# Tuning a minibinder against a TrmB domain protein

The target is the transcription regulator TrmB C-terminal domain-containing protein from Candidatus Nitrosotalea sp. TS.

Target sequence: MQERELTELWNEIPAFMVETSDTKKEKMQMLQGTPQINSKIKSLINNTKDELCLFCTEKDLSRLYYADFFELLSDSISDFKIIVSPARKMPEHARQIDRNKIKIMPGNKWGELCFLVRDSDEVMFFLRNANHISHNVFAMWADSPALIASMRMLFELCWTNSENVY

Starting binder: GREEVAVRAELSPEEAEEIRPLLRDFAAAVQDLIRVLKQKGVSPEKKEDAKKKYRKASKKVRKAFRRAFRAREKQ

The predicted pose of the binder on its target:
Amino acid sequence: MQERELTELWNEIPAFMVETSDTKKEKMQMLQGTPQINSKIKSLINNTKDELCLFCTEKDLSRLYYADFFELLSDSISDFKIIVSPARKMPEHARQIDRNKIKIMPGNKWGELCFLVRDSDEVMFFLRNANHISHNVFAMWADSPALIASMRMLFELCWTNSENVY
Amino acid sequence: GREEVAVRAELSPEEAEEIRPLLRDFAAAVQDLIRVLKQKGVSPEKKEDAKKKYRKASKKVRKAFRRAFRAREKQ
């Protein structure tokens, strides 16, 4: 049942249970401050081959706008999707984005994490301290396949449910 | 004041070992939530339980990252 299902999950990742393999731990990075976060986002955009999925707040969207990422997205990626939450109307900065590429979602109940997934290869989470403008923004980047798959599936679920917020 | 200029910090081995299982638990909670939300005939109570487990796992991840951030902030 539950214990058996969890055991099967762990068995599907034997690298964490076998000392004899050259198993590498999944990588994680903590990024602090707007310049480093923006540099990483630019790298993620430039390396996207299939799709970039962004789940963010209006404040996150503003940061992307003022860092000129909307032009970078349009020039560099054939496919991207943005969900802005919480939002009840399309934010002003979002009007510059192709309407088919952005949706809004009222308050979300999935937690406070805002995230970006590049293809099936990388995920980045944005974390904030209490409504400070820029100084207290930090992010976590990871390449865990299970986490990436999970966040991509969550994004698609939210995208489907956000399609007709107008 | 001196703003810390360490704009990218690697997690210490101790921090990474604390956070890695929390990320696995979070990923599992997300997958379970999606499975429950896609199942036909699932009761509202089961859906809410899955959402609660997701929120709890998410909170643990956030707390661990905030601790790692504070350890570097010092000020």
């Amino acid at each position: 049942m539950q214990e058996r299902e969890l055991t099967e999950l762990w068995n599907e990742i034997p690298a964490f249970m076998v000392e004899t393999s050259d198993t590498k731990k999944e990588k994680m990075q903590m990024l602090q401050g707007t310049p480093q976060i923006n540099s990483k986002i630019k790298s993620l955009i430039n390396n996207t081959k299939d799709e970039l999925c962004l789940f963010c707040t209006e404040k996150d969207l503003s940061r992307l706008y003022y860092a000129d990422f909307f032009e970078l997205l349009s020039d560099s990626i054939s496919d991207f999707k943005i969900i802005v939450s919480p939002a009840r109307k399309m934010p002003e900065h979002a009007r510059q984005i192709d309407r088919n590429k952005i949706k809004i979602m009222p308050g979300n109940k999935w937690g406070e994490l805002c995230f970006l997934v590049r293809d099936s290869d990388e995920v980045m989470f944005f974390l904030r301290n209490a409504n400070h403008i820029s100084h207290n923004v930090f992010a976590m980047w990871a390449d865990s396949p299970a986490l990436i798959a999970s966040m991509r599936m969550l994004f698609e679920l939210c995208w489907t449910n956000s399609e007709n917020v107008y | 004041g001196r703003e810390e200029v360490a704009v990218r910090a690697e997690l210490s081995p101790e921090e990474a070992e604390e956070i890695r299982p929390l990320l696995r638990d979070f990923a599992a909670a997300v997958q379970d939530l999606i499975r429950v939300l896609k199942q036909k005939g699932v009761s509202p109570e089961k859906k809410e339980d899955a959402k609660k487990k997701y929120r709890k796992a998410s909170k643990k991840v956030r707390k661990a990252f905030r601790r790692a951030f504070r350890a570097r902030e010092k000020q």

Every structure and binding outcome here is a computed prediction rather than a measurement.

## Trial 1

Does Y54H give the target a stronger partner than the starting binder, our first baseline? No, a weaker one is predicted. The binder's Tyr54, in its second helix, rests against the target's Trp110 and hydrogen-bonds to its backbone. Histidine keeps the packing but loses the bond, probably for lack of reach.

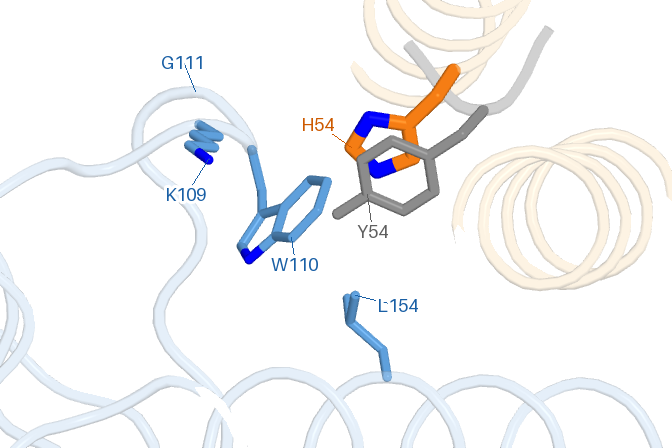
Y54H near the target's Trp110, with the old side chain gray, the new one orange and target residues blue. Here and below, any dashes link polar atoms that lie close in one sampled model; only those that persist from model to model count as bonds in the text.

## Trial 2

Does E17Q + V30S + R35Y undermine what the baseline does well? Yes, severely: the prediction finds no reliable pose. In the baseline's first helix, Glu17 pairs with the target's Lys25, Val30 meets its Ser150, and Arg35 has no steady partner. Losing a charge or a nonpolar contact could each matter.

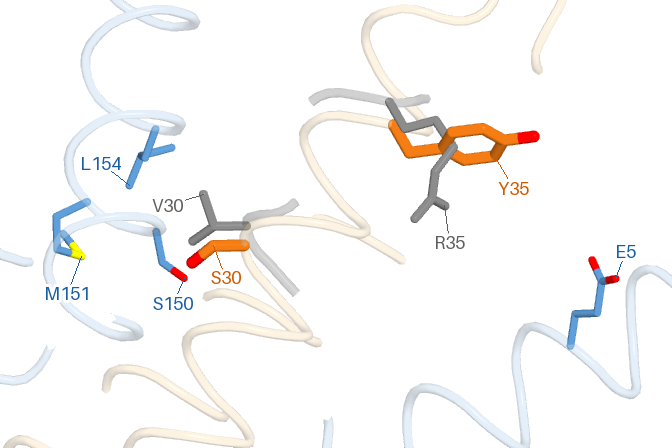
V30S and R35Y with the target's Glu5, Ser150, Met151 and Leu154.

## Trial 3

What does F26I + V30I + I34L do to affinity? It lowers predicted affinity sharply, leaving no trustworthy pose. The binder's Phe26 had contacted the target's Leu113, Phe125, Leu147 and Met151, while Val30 and Ile34 continued along the target helix. All three replacements are hydrophobic, suggesting that shape matters too.

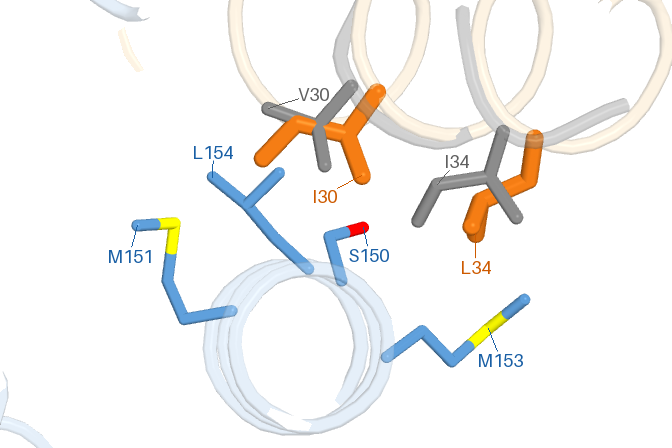
I34L and V30I, laid onto the earlier pose, near the target's Ser150, Met151, Met153 and Leu154.

## Trial 4

Does R20K + R62V + E73R weaken or strengthen the association? The model says it weakens it. The binder's Arg20 had hydrogen-bonded to the backbone of the target's Glu26, whereas lysine only grazes target Met28. The other two changes give up contacts with the target's Glu112, Leu113 and Gln32, so no single loss can be blamed.

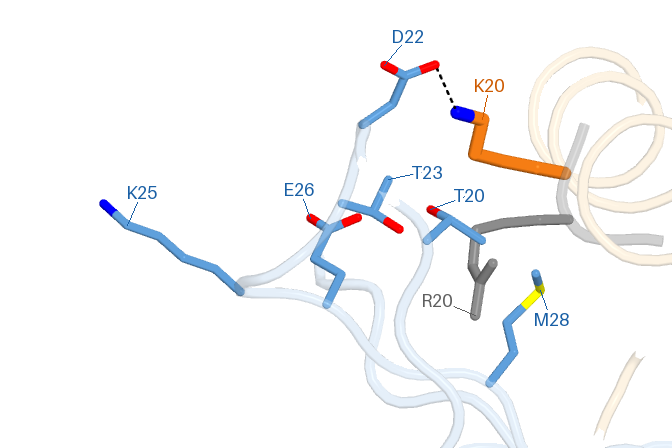
R20K beside the target's Lys25, Glu26 and Met28.

## Trial 5

Is Y54W a stronger partner for the target than the baseline? No, it is predicted to be weaker, and its pose is uncertain. Tryptophan is bulkier and, like histidine, lacks the hydroxyl that presumably links the binder's Tyr54 to the target's Trp110 backbone.

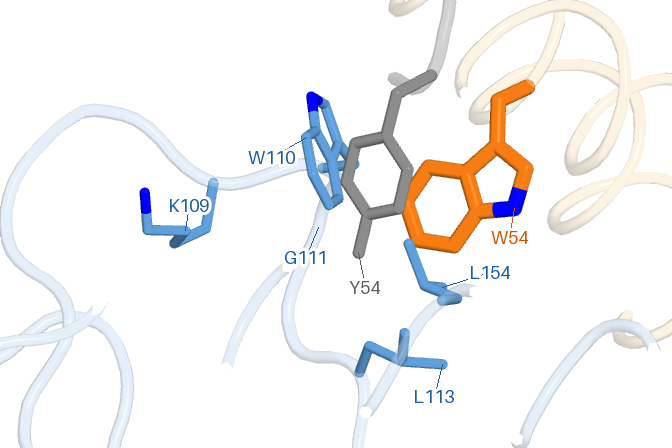
Y54W near the target's Lys109, Trp110 and Gly111.

## Trial 6

Does S58K undercut the baseline's performance? No, it builds on it with a large predicted gain and becomes the baseline. The binder's Ser58, a turn beyond Tyr54, only skimmed the target loop. Lysine hydrogen-bonds to the backbone of the target's Trp110 and Glu112, and its length and charged tip plausibly suit exposed carbonyl oxygens there.

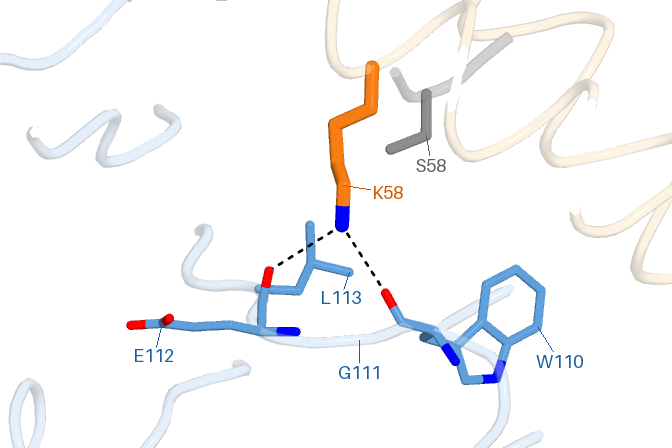
S58K with the target's Trp110, Gly111, Glu112 and Leu113.

## Trial 7

What does F65Y do to affinity? Nothing meaningful is predicted, so the baseline stays. Either ring in the binder's second helix lies against the target's Met30, Leu127 and Met140. The added hydroxyl makes no hydrogen bond to the target, and a contact with target Met28 drops away.

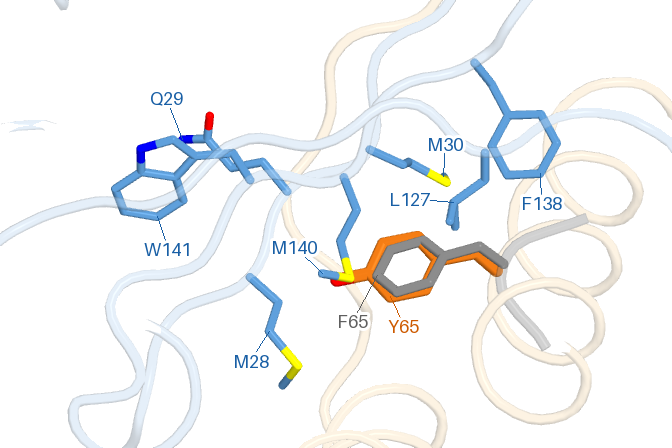
F65Y among the target's Met28, Met30, Leu127 and Met140.

## Trial 8

Does I19L loosen or tighten the association? It does neither in the model and is set aside. Both side chains reach from the binder's first helix to the target's Met28, a job their similar size and nonpolar character seem to suit equally.

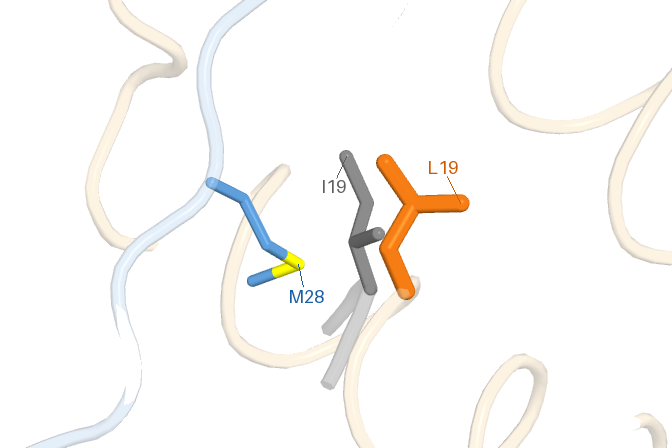
I19L beside the target's Met28.

## Trial 9

Does Q31A + D32N + R66F offer the target a stronger partner? Yes, a stronger one is predicted, and all three changes join the baseline. The binder's Arg66 touched the target's Phe138, and phenylalanine adds target Leu127 and Asn129. Binder Ala31 gives up a hydrogen bond to the target's Ser150, while position 32 still has no steady contact. Broader ring packing is a plausible but unisolated cause.

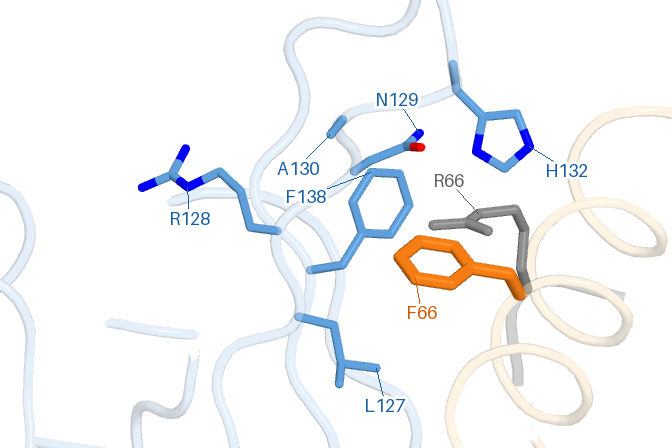
R66F near the target's Leu127, Asn129 and Phe138.

## Trial 10

Does R8H + L23R + F66Y undermine the baseline? Yes, the predicted loss is large, with no dependable pose. The binder's Leu23 had nestled against the target's Met28 and Met140, an unpromising place for a charge. The contacts of binder Arg8 with target Leu31, and of the recently added Phe66, may suffer too.

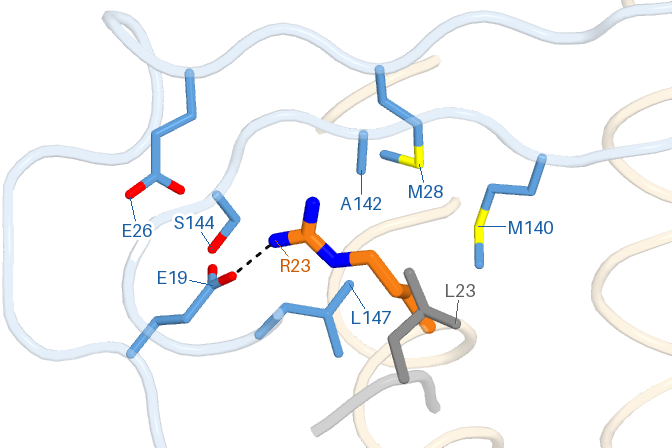
L23R near the target's Met28, Met140 and Leu147.

## Trial 11

How does R20S + A27G + Y54F affect affinity? Predicted affinity falls steeply. The binder's Ser20 loses arginine's salt bridge and backbone hydrogen bond to the target's Glu26. Binder Gly27 loses close contact with the target's Ala146 and Leu147 and a bond to its Ser150. Phenylalanine at 54 still meets target Trp110, without the hydrogen bond. Any of these could contribute.

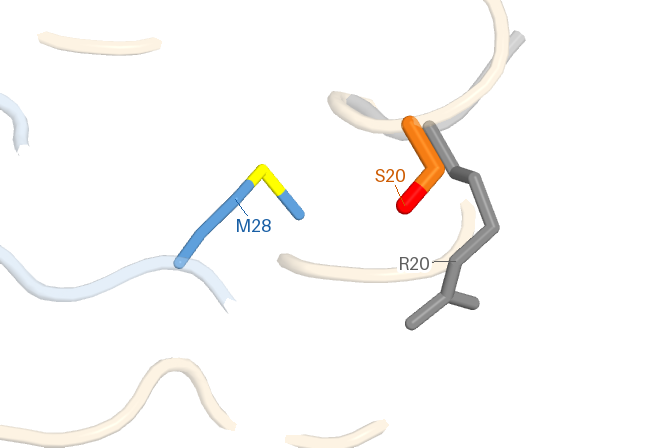
R20S near the target's Met28, with the old binder laid onto the new pose.

## Trial 12

Does A31L + L37P + A68V weaken or strengthen the association? It weakens it greatly in the model, and the pose shifts. Proline, which tends to disrupt helices, scarcely touches the target's Trp110, where the binder's Leu37 had packed. Binder Leu31 finds the target's Ile13, while Val68 loses alanine's faint contact with target Met30.

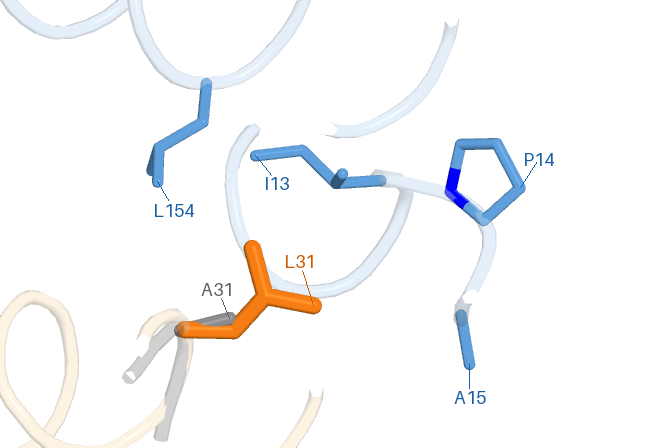
A31L near the target's Ile13, Pro14 and Ala15, with the old binder laid onto the new pose.

## Trial 13

Would R8M make a stronger partner than the baseline? No, an equivalent one is predicted, so arginine stays. This residue in the binder's opening loop trades contact with the target's Leu31 for a brush with its Gln36, suggesting that the arginine contributes little.

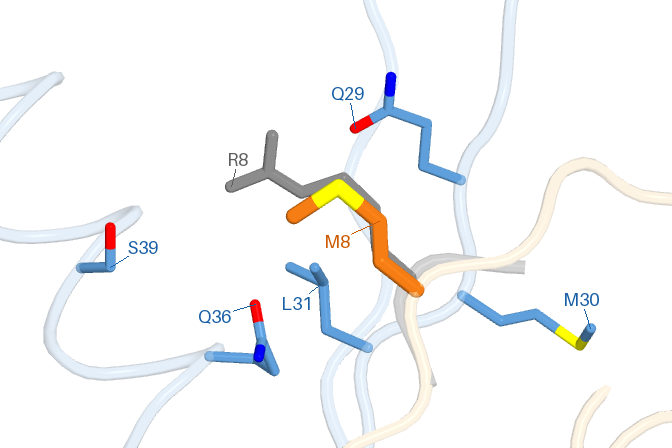
R8M near the target's Leu31 and Gln36.

## Trial 14

Does I19P + F66L + A68D erode what the baseline achieves? Yes, heavily by prediction, and no convincing pose emerges. Proline may distort the binder's first helix by the target's Met28. Leucine removes the ring facing target Phe138, and aspartate brings a charge near target Met30. Their separate effects are unknown.

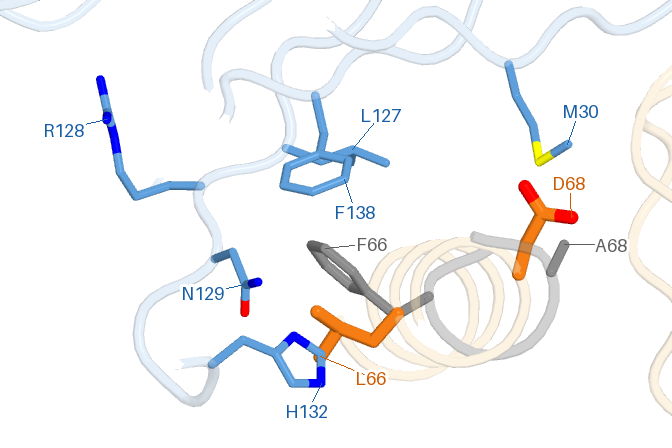
F66L and A68D, laid onto the earlier pose, near the target's Met30, Leu127 and Phe138.

## Trial 15

What does R8V + L37Y + F65T do to affinity? The model lowers it substantially and repositions the binder. Its Val8 moves from the target's Leu31 to Gln36, and its Tyr37 loses hold of target Trp110. Threonine at 65 keeps the ring's three partners, though presumably with less surface to offer.

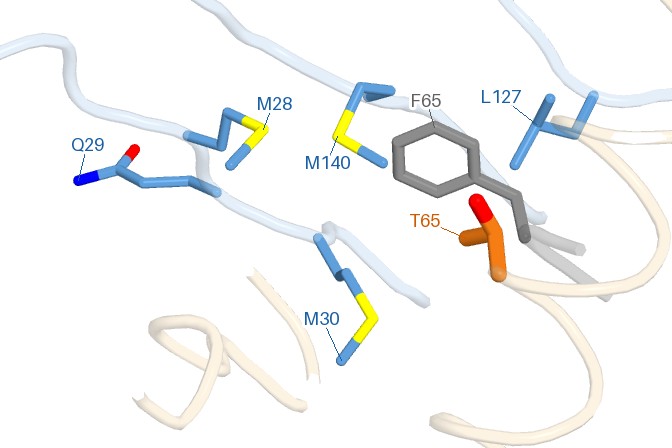
F65T near the target's Met30, Leu127 and Met140.

## Trial 16

Does V7L + I19L + F65Y weaken or strengthen the association? It is predicted to strengthen it and becomes the baseline. In a shifted pose, the binder's Leu7 makes a backbone hydrogen bond to the target's Gln36, which valine only grazed, and binder Leu19 moves from target Met28 to Met140. The binder's Tyr65 now hydrogen-bonds to the backbone of the target's Leu31 and Ala139 and also contacts its Phe138.

I19L and F65Y were each neutral on an earlier baseline, so the gain may come from V7L, the combination or the changed background.

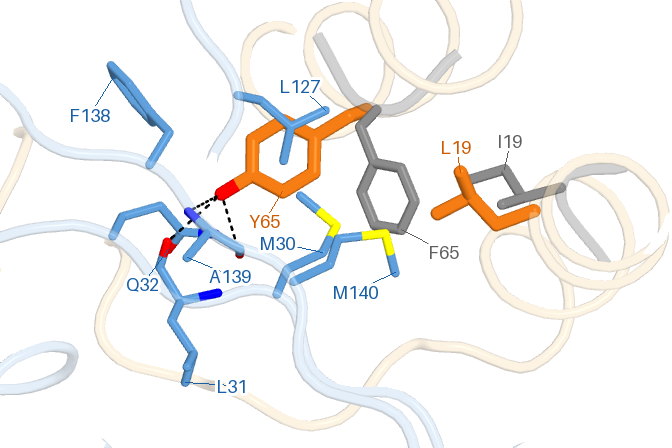
F65Y and I19L near the target's Met30, Leu31, Phe138, Ala139 and Met140.

## Trial 17

Does L23I + Q39A + Y65K give the target a stronger partner? No, a weaker one is predicted, again in a shifted pose. The binder's Lys65 trades tyrosine's two backbone bonds for one to the target's Phe126 and packs less widely. Binder Ile23 exchanges the target's Phe125 and Met140 for Leu147, and Ala39 loses only a glancing contact. Reduced nonpolar packing may be responsible.

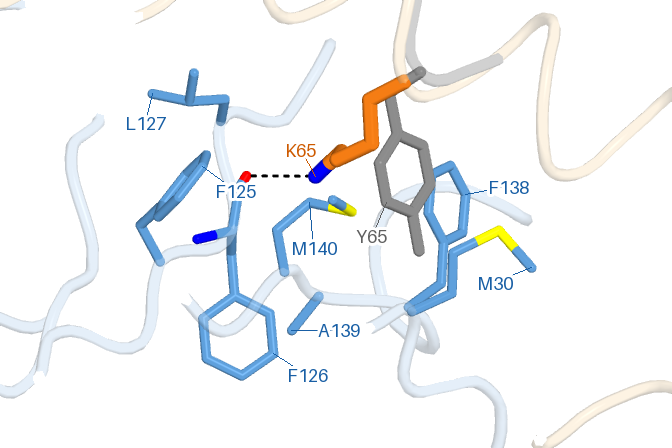
Y65K near the target's Phe126, Phe138 and Met140.

## Trial 18

Does L19I + R20L + V61I undermine the baseline? Yes, by a wide predicted margin. The binder's Ile19 returns from the target's Met140 to Met28, which position 20 still touches. Binder Ile61 loses valine's contact with the target's Phe125, and Leu7 loses its bond to target Gln36. These modest differences do not clearly explain so large a drop.

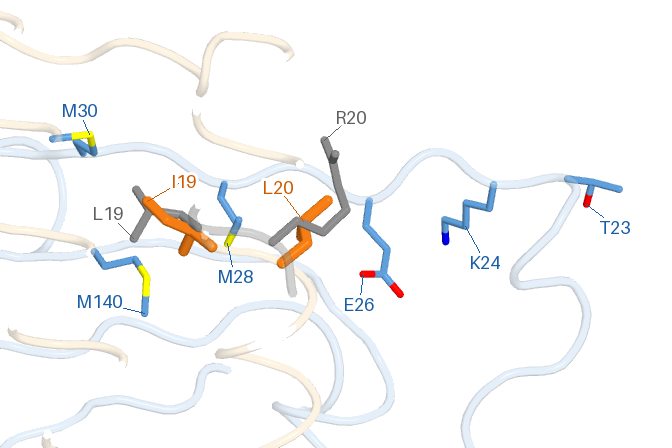
R20L and L19I near the target's Glu26, Met28 and Met140.

## The resulting design

The best design comes from trial 16 and carries V7L + I19L + Q31A + D32N + S58K + F65Y + R66F. It is predicted to bind far better than the start, with a confidently modelled interface.

Final binder: GREEVALRAELSPEEAEELRPLLRDFAAAVANLIRVLKQKGVSPEKKEDAKKKYRKAKKKVRKAYFRAFRAREKQ

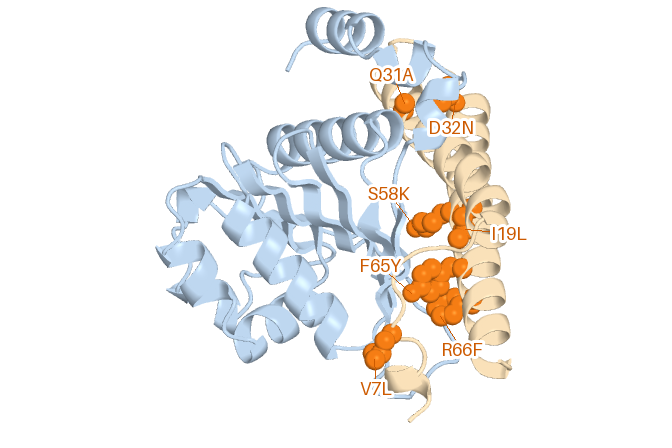
The final complex, with the target pale blue, the binder pale orange and side chains that differ from the start as orange spheres.

## What this target wants from a binder

The predictions favor long hydrogen-bond donors facing the backbone of the target's Trp110 loop. Lysine at binder position 58 is the only single change that improves the model, and tyrosine at 54 outperforms histidine and tryptophan.

They also favor a nonpolar face on the binder's first helix. Leu19 and Leu23 meet the target's strands around Met140, while Phe26, Ala27, Val30 and Ile34 follow the target helix from Ala146 to Leu157, and Leu33 and Leu37 meet its Trp110. On the binder's second helix, aromatic rings at 65, 66 and 69 cover the patch around the target's Met30, Leu127 and Phe138. The binder's Ala9 adds a backbone pairing with target Met30.

The modelled losses argue against helix prolines, charges in the nonpolar patches, smaller side chains at binder positions 65 and 66, and replacing binder Arg20. These warnings come from combined changes, so they are less certain than the lessons at 54 and 58.